Nanobody variants against a Helicobacter phosphoglycolate phosphatase

The target is phosphoglycolate phosphatase from an unclassified Helicobacter, possibly one domain of it. The site combines helices bearing hydrophobic and charged side chains with several neighbouring loops.

Target sequence: MQKEKIILFDLDGTLIDSVESIYESCCVACEKNHIQIPTLDSVRKVIGYTLEDMFFTLGACDNNINFCVEAYRLYYKSIYLQKTKMLPNATKSIQIASGFSRLGIVTTKTAKYSKELLEYLGILEYFEVIIGIEDVKFPKPHKEPILKALEKMNANILDYKVFMIGDTILDVQSAIDAKVFPIGVRSGYGDYEALNKVCEDLFEDTLEALEYIKTL

Starting binder, a 123-residue nanobody: EVQLVESGGGVVQPGGSLRLSCAASGFSISNYALYWYRQAAGIERELIASIFSDGNIDYVDSVKGRFTISRDNSENTMYLQMNSLRAEDTGLYYCTAVDDRDTSAYDVHDEYWGQGTLVTVSS

Predicted starting complex, target first:
Amino acid sequence: MQKEKIILFDLDGTLIDSVESIYESCCVACEKNHIQIPTLDSVRKVIGYTLEDMFFTLGACDNNINFCVEAYRLYYKSIYLQKTKMLPNATKSIQIASGFSRLGIVTTKTAKYSKELLEYLGILEYFEVIIGIEDVKFPKPHKEPILKALEKMNANILDYKVFMIGDTILDVQSAIDAKVFPIGVRSGYGDYEALNKVCEDLFEDTLEALEYIKTL
Amino acid sequence: EVQLVESGGGVVQPGGSLRLSCAASGFSISNYALYWYRQAAGIERELIASIFSDGNIDYVDSVKGRFTISRDNSENTMYLQMNSLRAEDTGLYYCTAVDDRDTSAYDVHDEYWGQGTLVTVSS
Repeated sequence: MQKEKIILFDLDGTLIDSVESIYESCCVACEKNHIQIPTLDSVRKVIGYTLEDMFFTLGACDNNINFCVEAYRLYYKSIYLQKTKMLPNATKSIQIASGFSRLGIVTTKTAKYSKELLEYLGILEYFEVIIGIEDVKFPKPHKEPILKALEKMNANILDYKVFMIGDTILDVQSAIDAKVFPIGVRSGYGDYEALNKVCEDLFEDTLEALEYIKTL
Repeated sequence: EVQLVESGGGVVQPGGSLRLSCAASGFSISNYALYWYRQAAGIERELIASIFSDGNIDYVDSVKGRFTISRDNSENTMYLQMNSLRAEDTGLYYCTAVDDRDTSAYDVHDEYWGQGTLVTVSS
């Protein structure tokens, strides 16, 4: 018998684009702490770093990195709803996937704020669960976030074809360890060359990925 | 329920010392970045000191050498030792806490705030 499908999505770099909100928040933090305002390109190069390493690379010193991090967090919280966008094709992807699959979110972002963002973007209702950083002891690349999502969906993994769609090797490794199908996308900020080495099912974006998943 | 409660404020003469405490309840501070802000009348809150969960410490120049931030995770409490106090140190002192286990640029966390404790430096 053909099993029903479950599709779990990452957020940043898979469904949503946070580059504008991150860049603006870096600029405010640097200005407030008397550091040269960074360029968009300089921020893009460090977006995957820790905030401490990001500000160190952007020109903060040991004596003001923590102040930059705090200024960043306060400003980012004030703008993340207005300055975060859907990636191209992501809304269409969610609409198509909802016609043939149960949907969930697995993210390292806080679930509370992810829920608020998805509500603001008008797509919250498509997802049965949102698993964020506060819902787990061990975030991605650990399998726990995926298994927690399935638990909250009341889904025995053996009864479903389960897919994890993400843009980083953390997503792929989490999926492999959870024994679900890893699906990689090139729409985000992940190291594409590294992703290609560990993921056989690699697509330009979520729409291409779903066209493949739908045939299975 | 999460709470931060400041104590130790009071009236002191210039050159004097005070020790502020920030006691946390409802969570463990061991994984939190902790901050002291101060606010003088009619002025925006100023971040003056920080201590991260890894022990990394920063100070604003105006308090460096005079103030010492510390944490005691076993007592779930942060401290600010204030020495060589000046009139311009007068203000309401707030502590704050942010979960710093995820230091990603993408994430949004609640920042918890105390109610503040008043420090008055006057002759």

All structures and outcomes here come from computation, and none reflects a measured affinity. Numbering runs sequentially along each chain, not by an antibody scheme. Each variant is made from, and compared with, the current lead, meaning the best design so far.

1. What follows from S50→F + V108→G, given that S50 in CDR2 hydrogen-bonds to target N66 and touches F67, while V108 in CDR3 rests against target Y76, K77, Y80 and Y113? The modelled interaction gets much weaker, and no reliable pose emerges. Glycine probably gives up the packing among the tyrosines, and phenylalanine may crowd its neighbours, but the two effects cannot be separated.

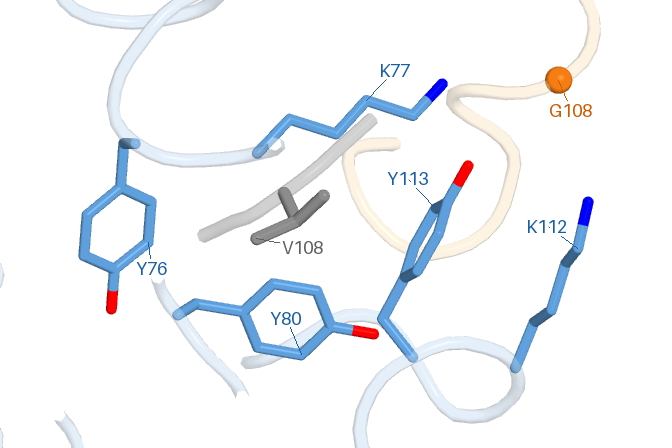
V108→G beside target Y76, K77, Y80 and Y113, with the old side chain gray, the new residue orange and target residues blue. Throughout, dashed lines are the polar contacts of just the one model drawn; some don't hold up in repeat predictions, and the text doesn't count them.

2. In CDR3, D102 only grazes target R73, T108 and I133, while A105 sits against target I22, M54 and Y72. How does D102→Y + A105→P fare? The modelled interface improves, and this variant becomes the current lead. Y102 packs against target I133. P105 contacts target I22, L51 and M54 and keeps the backbone hydrogen bond to Y72, while binder Y106 gains contact with target S18. Proline may stiffen the loop while fitting a hydrophobic pocket, though the tyrosine's new packing could matter as much.

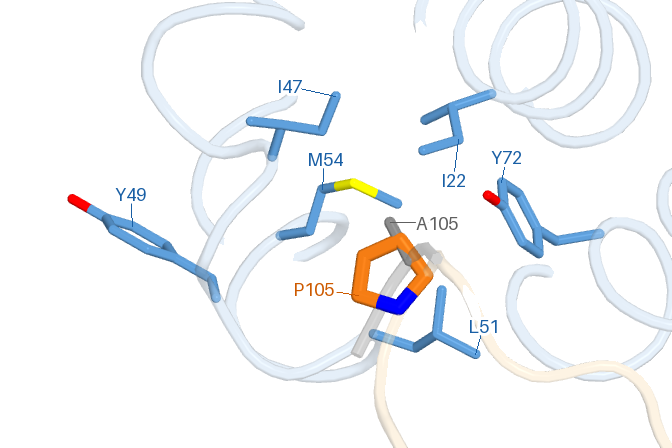
A105→P among target I22, L51, M54 and Y72.

3. Binder D110 forms salt bridges with target K77 and K112 and a hydrogen bond with Y113, whereas its CDR3 neighbour E111 just brushes target L74 and K77. What does D110→L + E111→I do? The predicted effect is strongly negative, leaving the binder without a dependable placement. Hydrocarbon side chains cannot pair with lysine charges, so losing the D110 interactions is a likely cause.

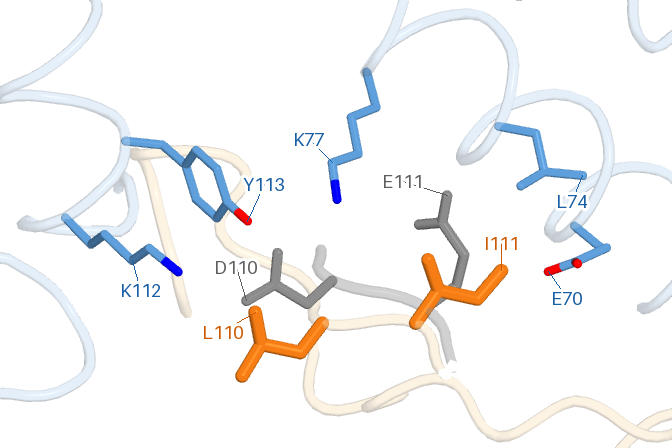
D110→L + E111→I near target L74, K77, K112 and Y113.

4. What happens with D58→V + P105→W, where D58 in CDR2 lies against target N63, N66 and F67, bonding to the N66 backbone, and P105 occupies the pocket of target I22, L51 and M54? The pair is predicted to be severely damaging, and the pose becomes uncertain. Valine has no side-chain hydrogen bond to offer, and tryptophan may be too large for the pocket.

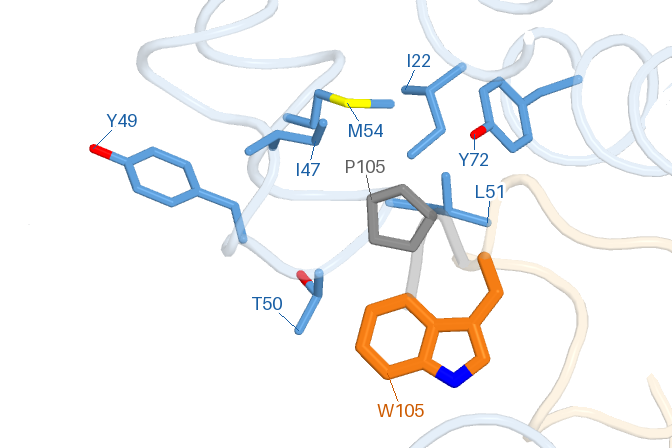
P105→W with target I22, L51, M54 and Y72.

5. Binder T96, at the base of CDR3, hardly reaches target E70. What if the pocket proline is replaced alongside it, in T96→N + P105→W? The modelled interface deteriorates sharply, with no trustworthy arrangement of the chains. Tryptophan is common to this variant and the previous one, which points toward its bulk without isolating it.

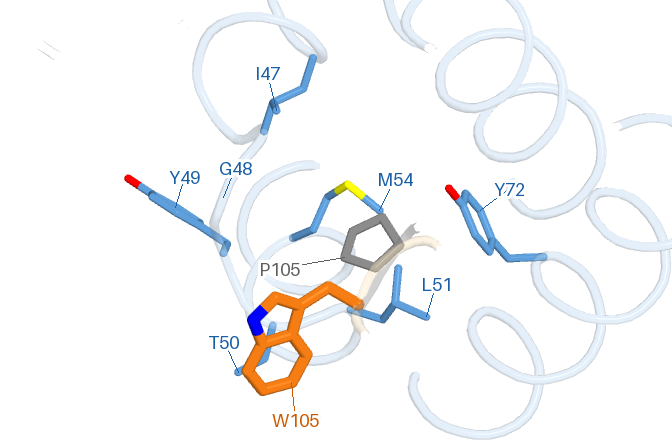
P105→W with target I47, Y49, L51 and M54.

6. How does S50→T + V108→L compare, changing the serine bonded to target N66 and the valine among target Y76, K77, Y80 and Y113? The modelled interaction gets weaker. L108 keeps those neighbours and adds backbone hydrogen bonding to target T110, but binder T50 loses the bond to target N66 and the contact with F67. Nearby CDR2 contacts also rearrange, so threonine's extra methyl may disturb a close fit, although a cost from leucine is not excluded.

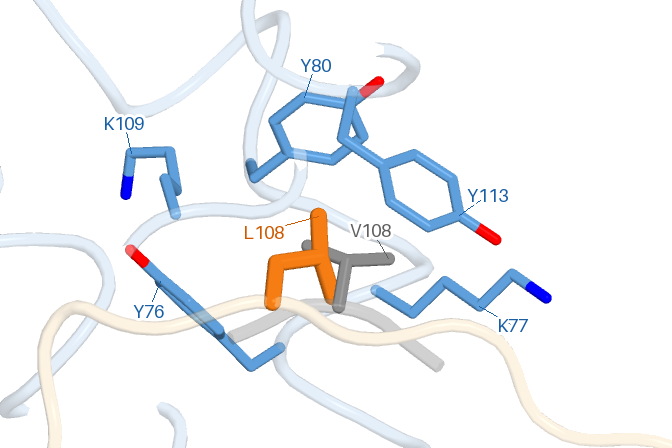
V108→L among target Y76, K77, Y80 and Y113.

7. In the current lead's model, D107 of CDR3 makes only glancing contact with target Y76, T108, K109 and T110. What is the effect of D107→S? It is predicted to be highly damaging, and no credible pose remains. Those light contacts do not explain so large an effect. The carboxylate may complement target K109 or help shape the binder's loop.

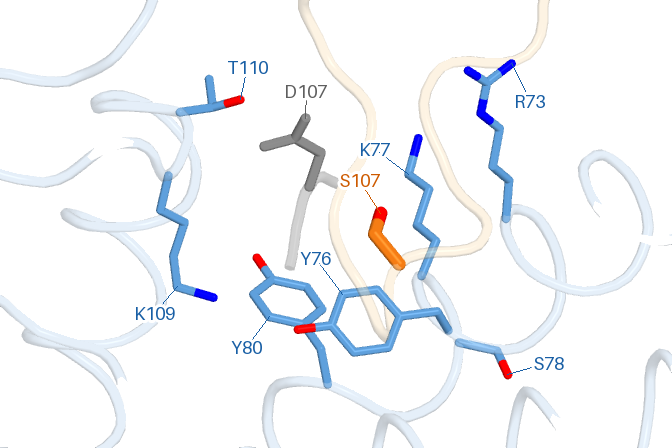
D107→S near target Y76, K109 and T110.

8. What comes of P105→N + D107→L, which replaces both the proline against target I22, L51 and M54 and the aspartate beside target K109 and T110? The modelled interaction becomes far weaker, with the binder's position unresolved. A polar amide in a hydrophobic pocket and a hydrocarbon beside a polar loop are both plausible mismatches.

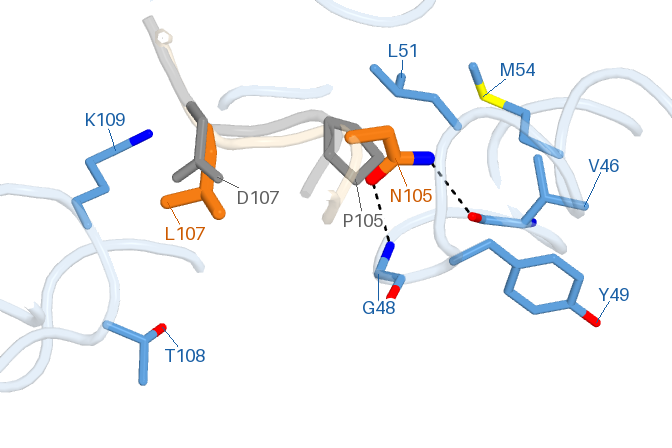
P105→N + D107→L with target L51, M54, T108 and K109.

9. T103 in CDR3 holds target L51 through a hydrogen bond between the two backbones. What does T103→N change? The predicted effect is positive, making this the current lead. N103 retains the backbone bond, packs against target L51 and E52, and hydrogen-bonds to target E52 and R73. An amide can both donate and accept hydrogen bonds, which probably suits a spot between an acid and a base.

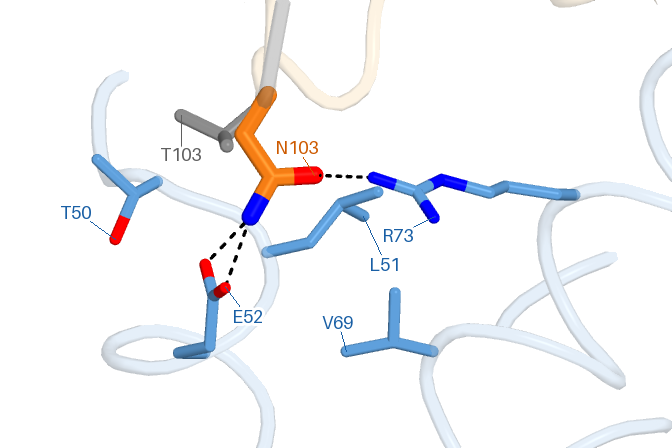
T103→N beside target L51, E52 and R73.

10. Binder V108 still nestles against target Y76, K77, Y80 and Y113. How is V108→R received? The modelled interface deteriorates greatly and yields no reliable pose. Arginine is long and positively charged, so it probably fits poorly in an aromatic patch bordered by lysine.

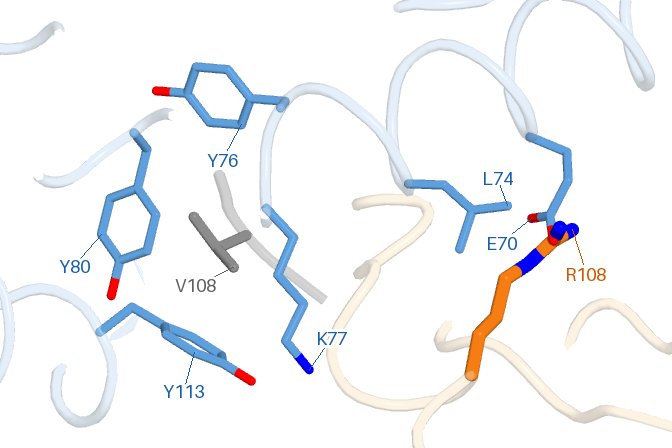
V108→R among target Y76, K77, Y80 and Y113.

11. Binder E111 now lies close to the like charge of target E70. What results from shortening it with E111→D? The mutation is predicted to be damaging. D111 forms a salt bridge with target K77, while binder D110 loses its own bridge to that lysine. The new pairing seems to displace a more useful one.

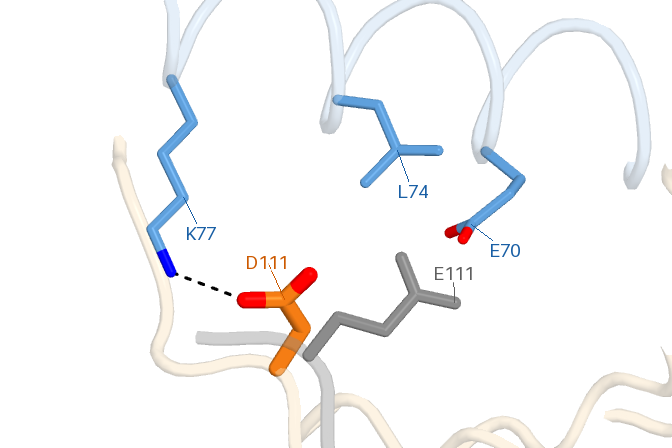
E111→D near target E70, L74 and K77.

12. Y35 in CDR1 hydrogen-bonds to target E70, and binder D107 now packs against target K109 and T110, bonding to the latter's backbone and side chain. Where does Y35→T + D107→K leave the design? The predicted effect is heavily negative, with no settled pose. Threonine is probably too short to reach the glutamate, and lysine reverses the charge beside target K109. Either could be responsible.

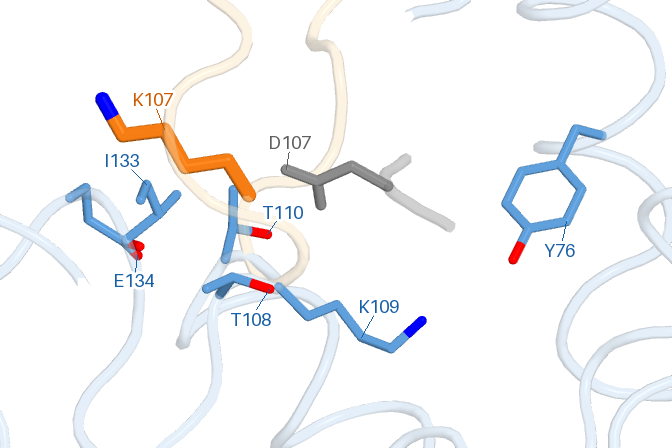
D107→K near target T108, K109 and T110.

13. What about N103→D + H109→G, given that binder N103 bonds to target L51, E52 and R73, while H109 in CDR3 only skims target R73 and K77? The modelled interaction weakens. D103 keeps the backbone bond and touches target T50 but loses the bonds to E52 and R73. G109 gains a backbone bond to target K77, and binder V98 loses contact with target R73. Repulsion from target E52 is a reasonable explanation, as is a looser loop with glycine.

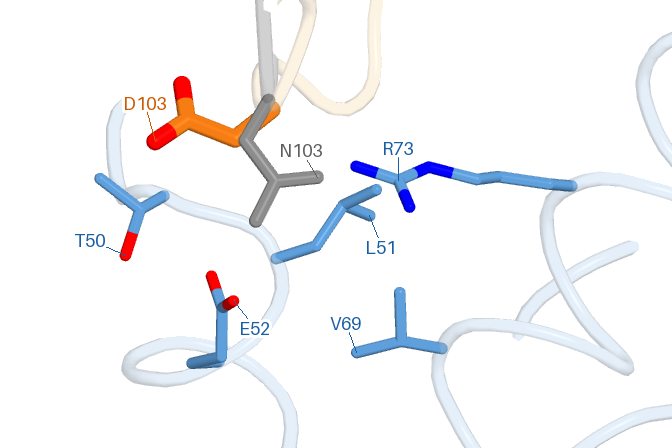
N103→D beside target T50, L51, E52 and R73.

14. D99 in CDR3 has marginal contact with target R73, and P105 sits against target I22, L51 and M54. How does D99→N + P105→L turn out? The modelled interface deteriorates markedly. N99 remains peripheral, while L105 keeps the proline's contacts and also reaches target I47, Y49 and T50. The contacts alone do not explain the result. Leucine may strain the fit or free the loop, and the lost charge may also count.

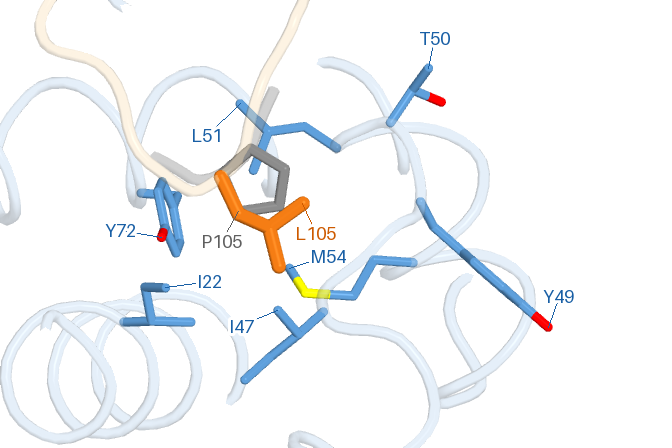
P105→L among target I22, I47, Y49, T50, L51 and M54.

15. N56 in CDR2 uses its backbone to hydrogen-bond to target N66. What does N56→S bring? The predicted effect is negative. S56 bonds to N66 through its side chain, but binder S50 loses its bond to that same target residue, and binder Y106 loses contact with target Y189. The two serines may compete for one partner.

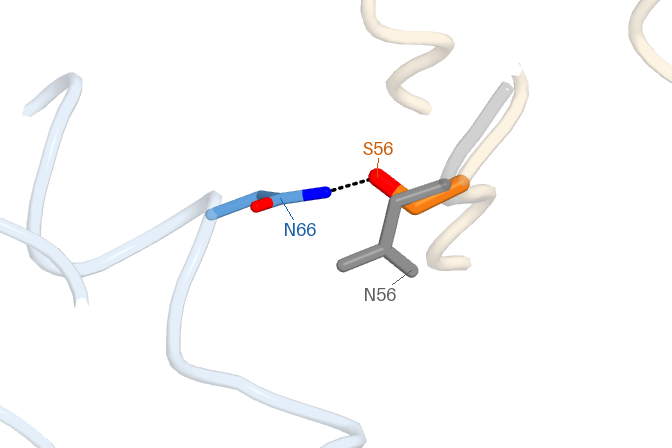
N56→S beside target N66.

16. What is expected of D99→P + P105→K, altering the aspartate near target R73 and the proline against target I22, L51 and M54? The combination is predicted to be very damaging, and the binder cannot be placed with confidence. Burying lysine's charge in that pocket would probably be costly, and the new proline may distort CDR3.

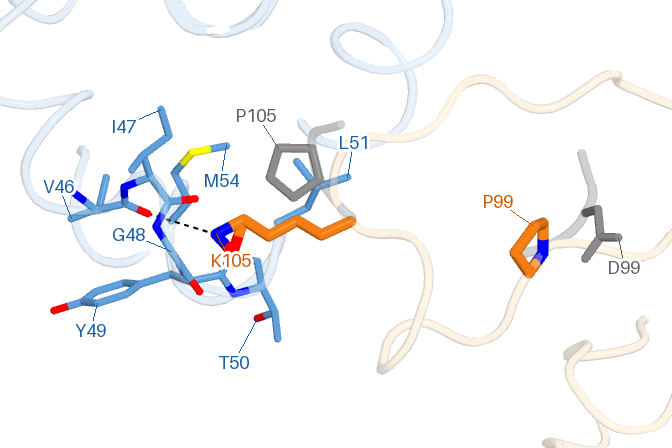
D99→P + P105→K with target I47, Y49, L51 and M54.

17. Binder D58 contacts target N63, N66 and F67, hydrogen-bonding to N66, while binder N103 bonds to target L51, E52 and R73. How does D58→Q + N103→S perform? The modelled interaction gets stronger, and the variant becomes the current lead. Q58 adds contact with target N64 and bonds to the backbones of N66 and F67, whereas S103 keeps only the backbone bond to target L51. Glutamine's longer reach may outweigh the lost asparagine contacts, but neither mutation is tested alone.

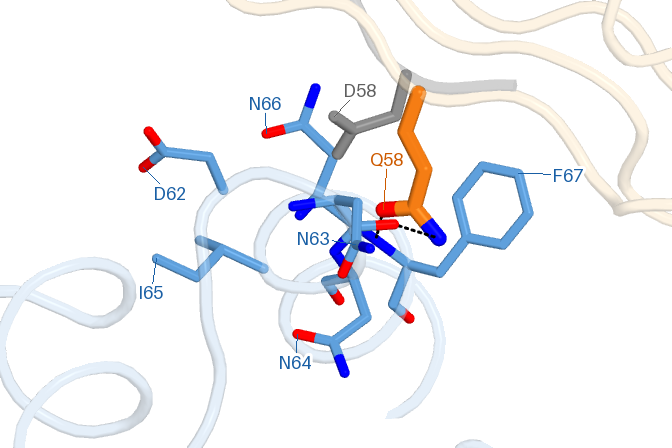
D58→Q beside target N63, N64, N66 and F67.

18. With binder Q58 lying along target N63, N64, N66 and F67, and binder Y102 against target I133, what does Q58→H + Y102→R do? The modelled interface deteriorates substantially. H58 touches only target N63, while R102 still meets target I133. The shorter, stiffer histidine probably cannot reproduce glutamine's hydrogen bonds, although arginine's charge may contribute too.

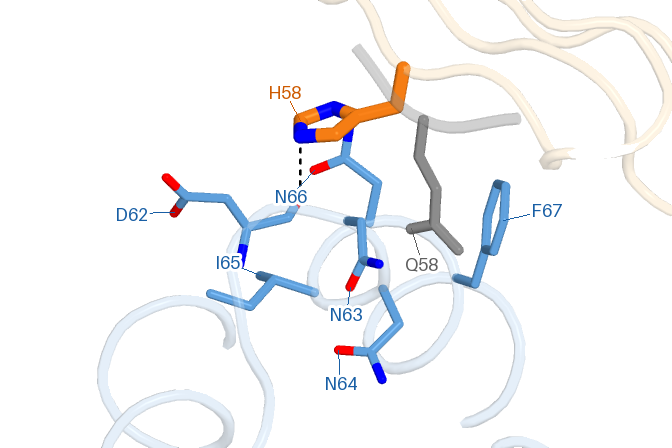
Q58→H beside target N63, N64, N66 and F67.

The best design overall is variant 17, with a predicted interaction far stronger than the start's and a confidently modelled interface. It carries D58→Q + D102→Y + T103→S + A105→P.

Final sequence: EVQLVESGGGVVQPGGSLRLSCAASGFSISNYALYWYRQAAGIERELIASIFSDGNIQYVDSVKGRFTISRDNSENTMYLQMNSLRAEDTGLYYCTAVDDRYSSPYDVHDEYWGQGTLVTVSS

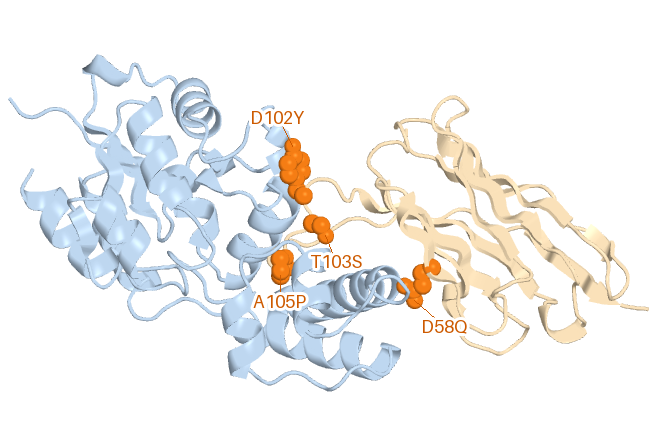
The whole final complex, with the target pale blue, the binder pale orange and side chains that differ from the start as orange spheres.

The predictions favor a binder whose CDR3 matches each patch in size and charge. They prefer compact proline at 105 against target I22, L51 and M54, aspartate at 107 beside target K109 and T110, valine at 108 among the target's tyrosines, and aspartate at 110 facing target K77 and K112. Binder Y102 packs against target I133, and binder Y106, never varied, reaches target D12, S18, I22 and I47. Position 103 supplies a backbone bond to target L51 and appears to suit small, neutral polar residues.

Outside CDR3, the models favor S50, N56 and Q58 as a hydrogen-bonding group around target N66 and F67, with binder Y35 and framework Y37 holding target E70. They disfavor serine at 107 and arginine at 108, as well as every variant that puts a larger or polar side chain at 105 or removes the acid at 107 or 110. They also argue against new bonds that merely take a partner from a neighbouring binder residue.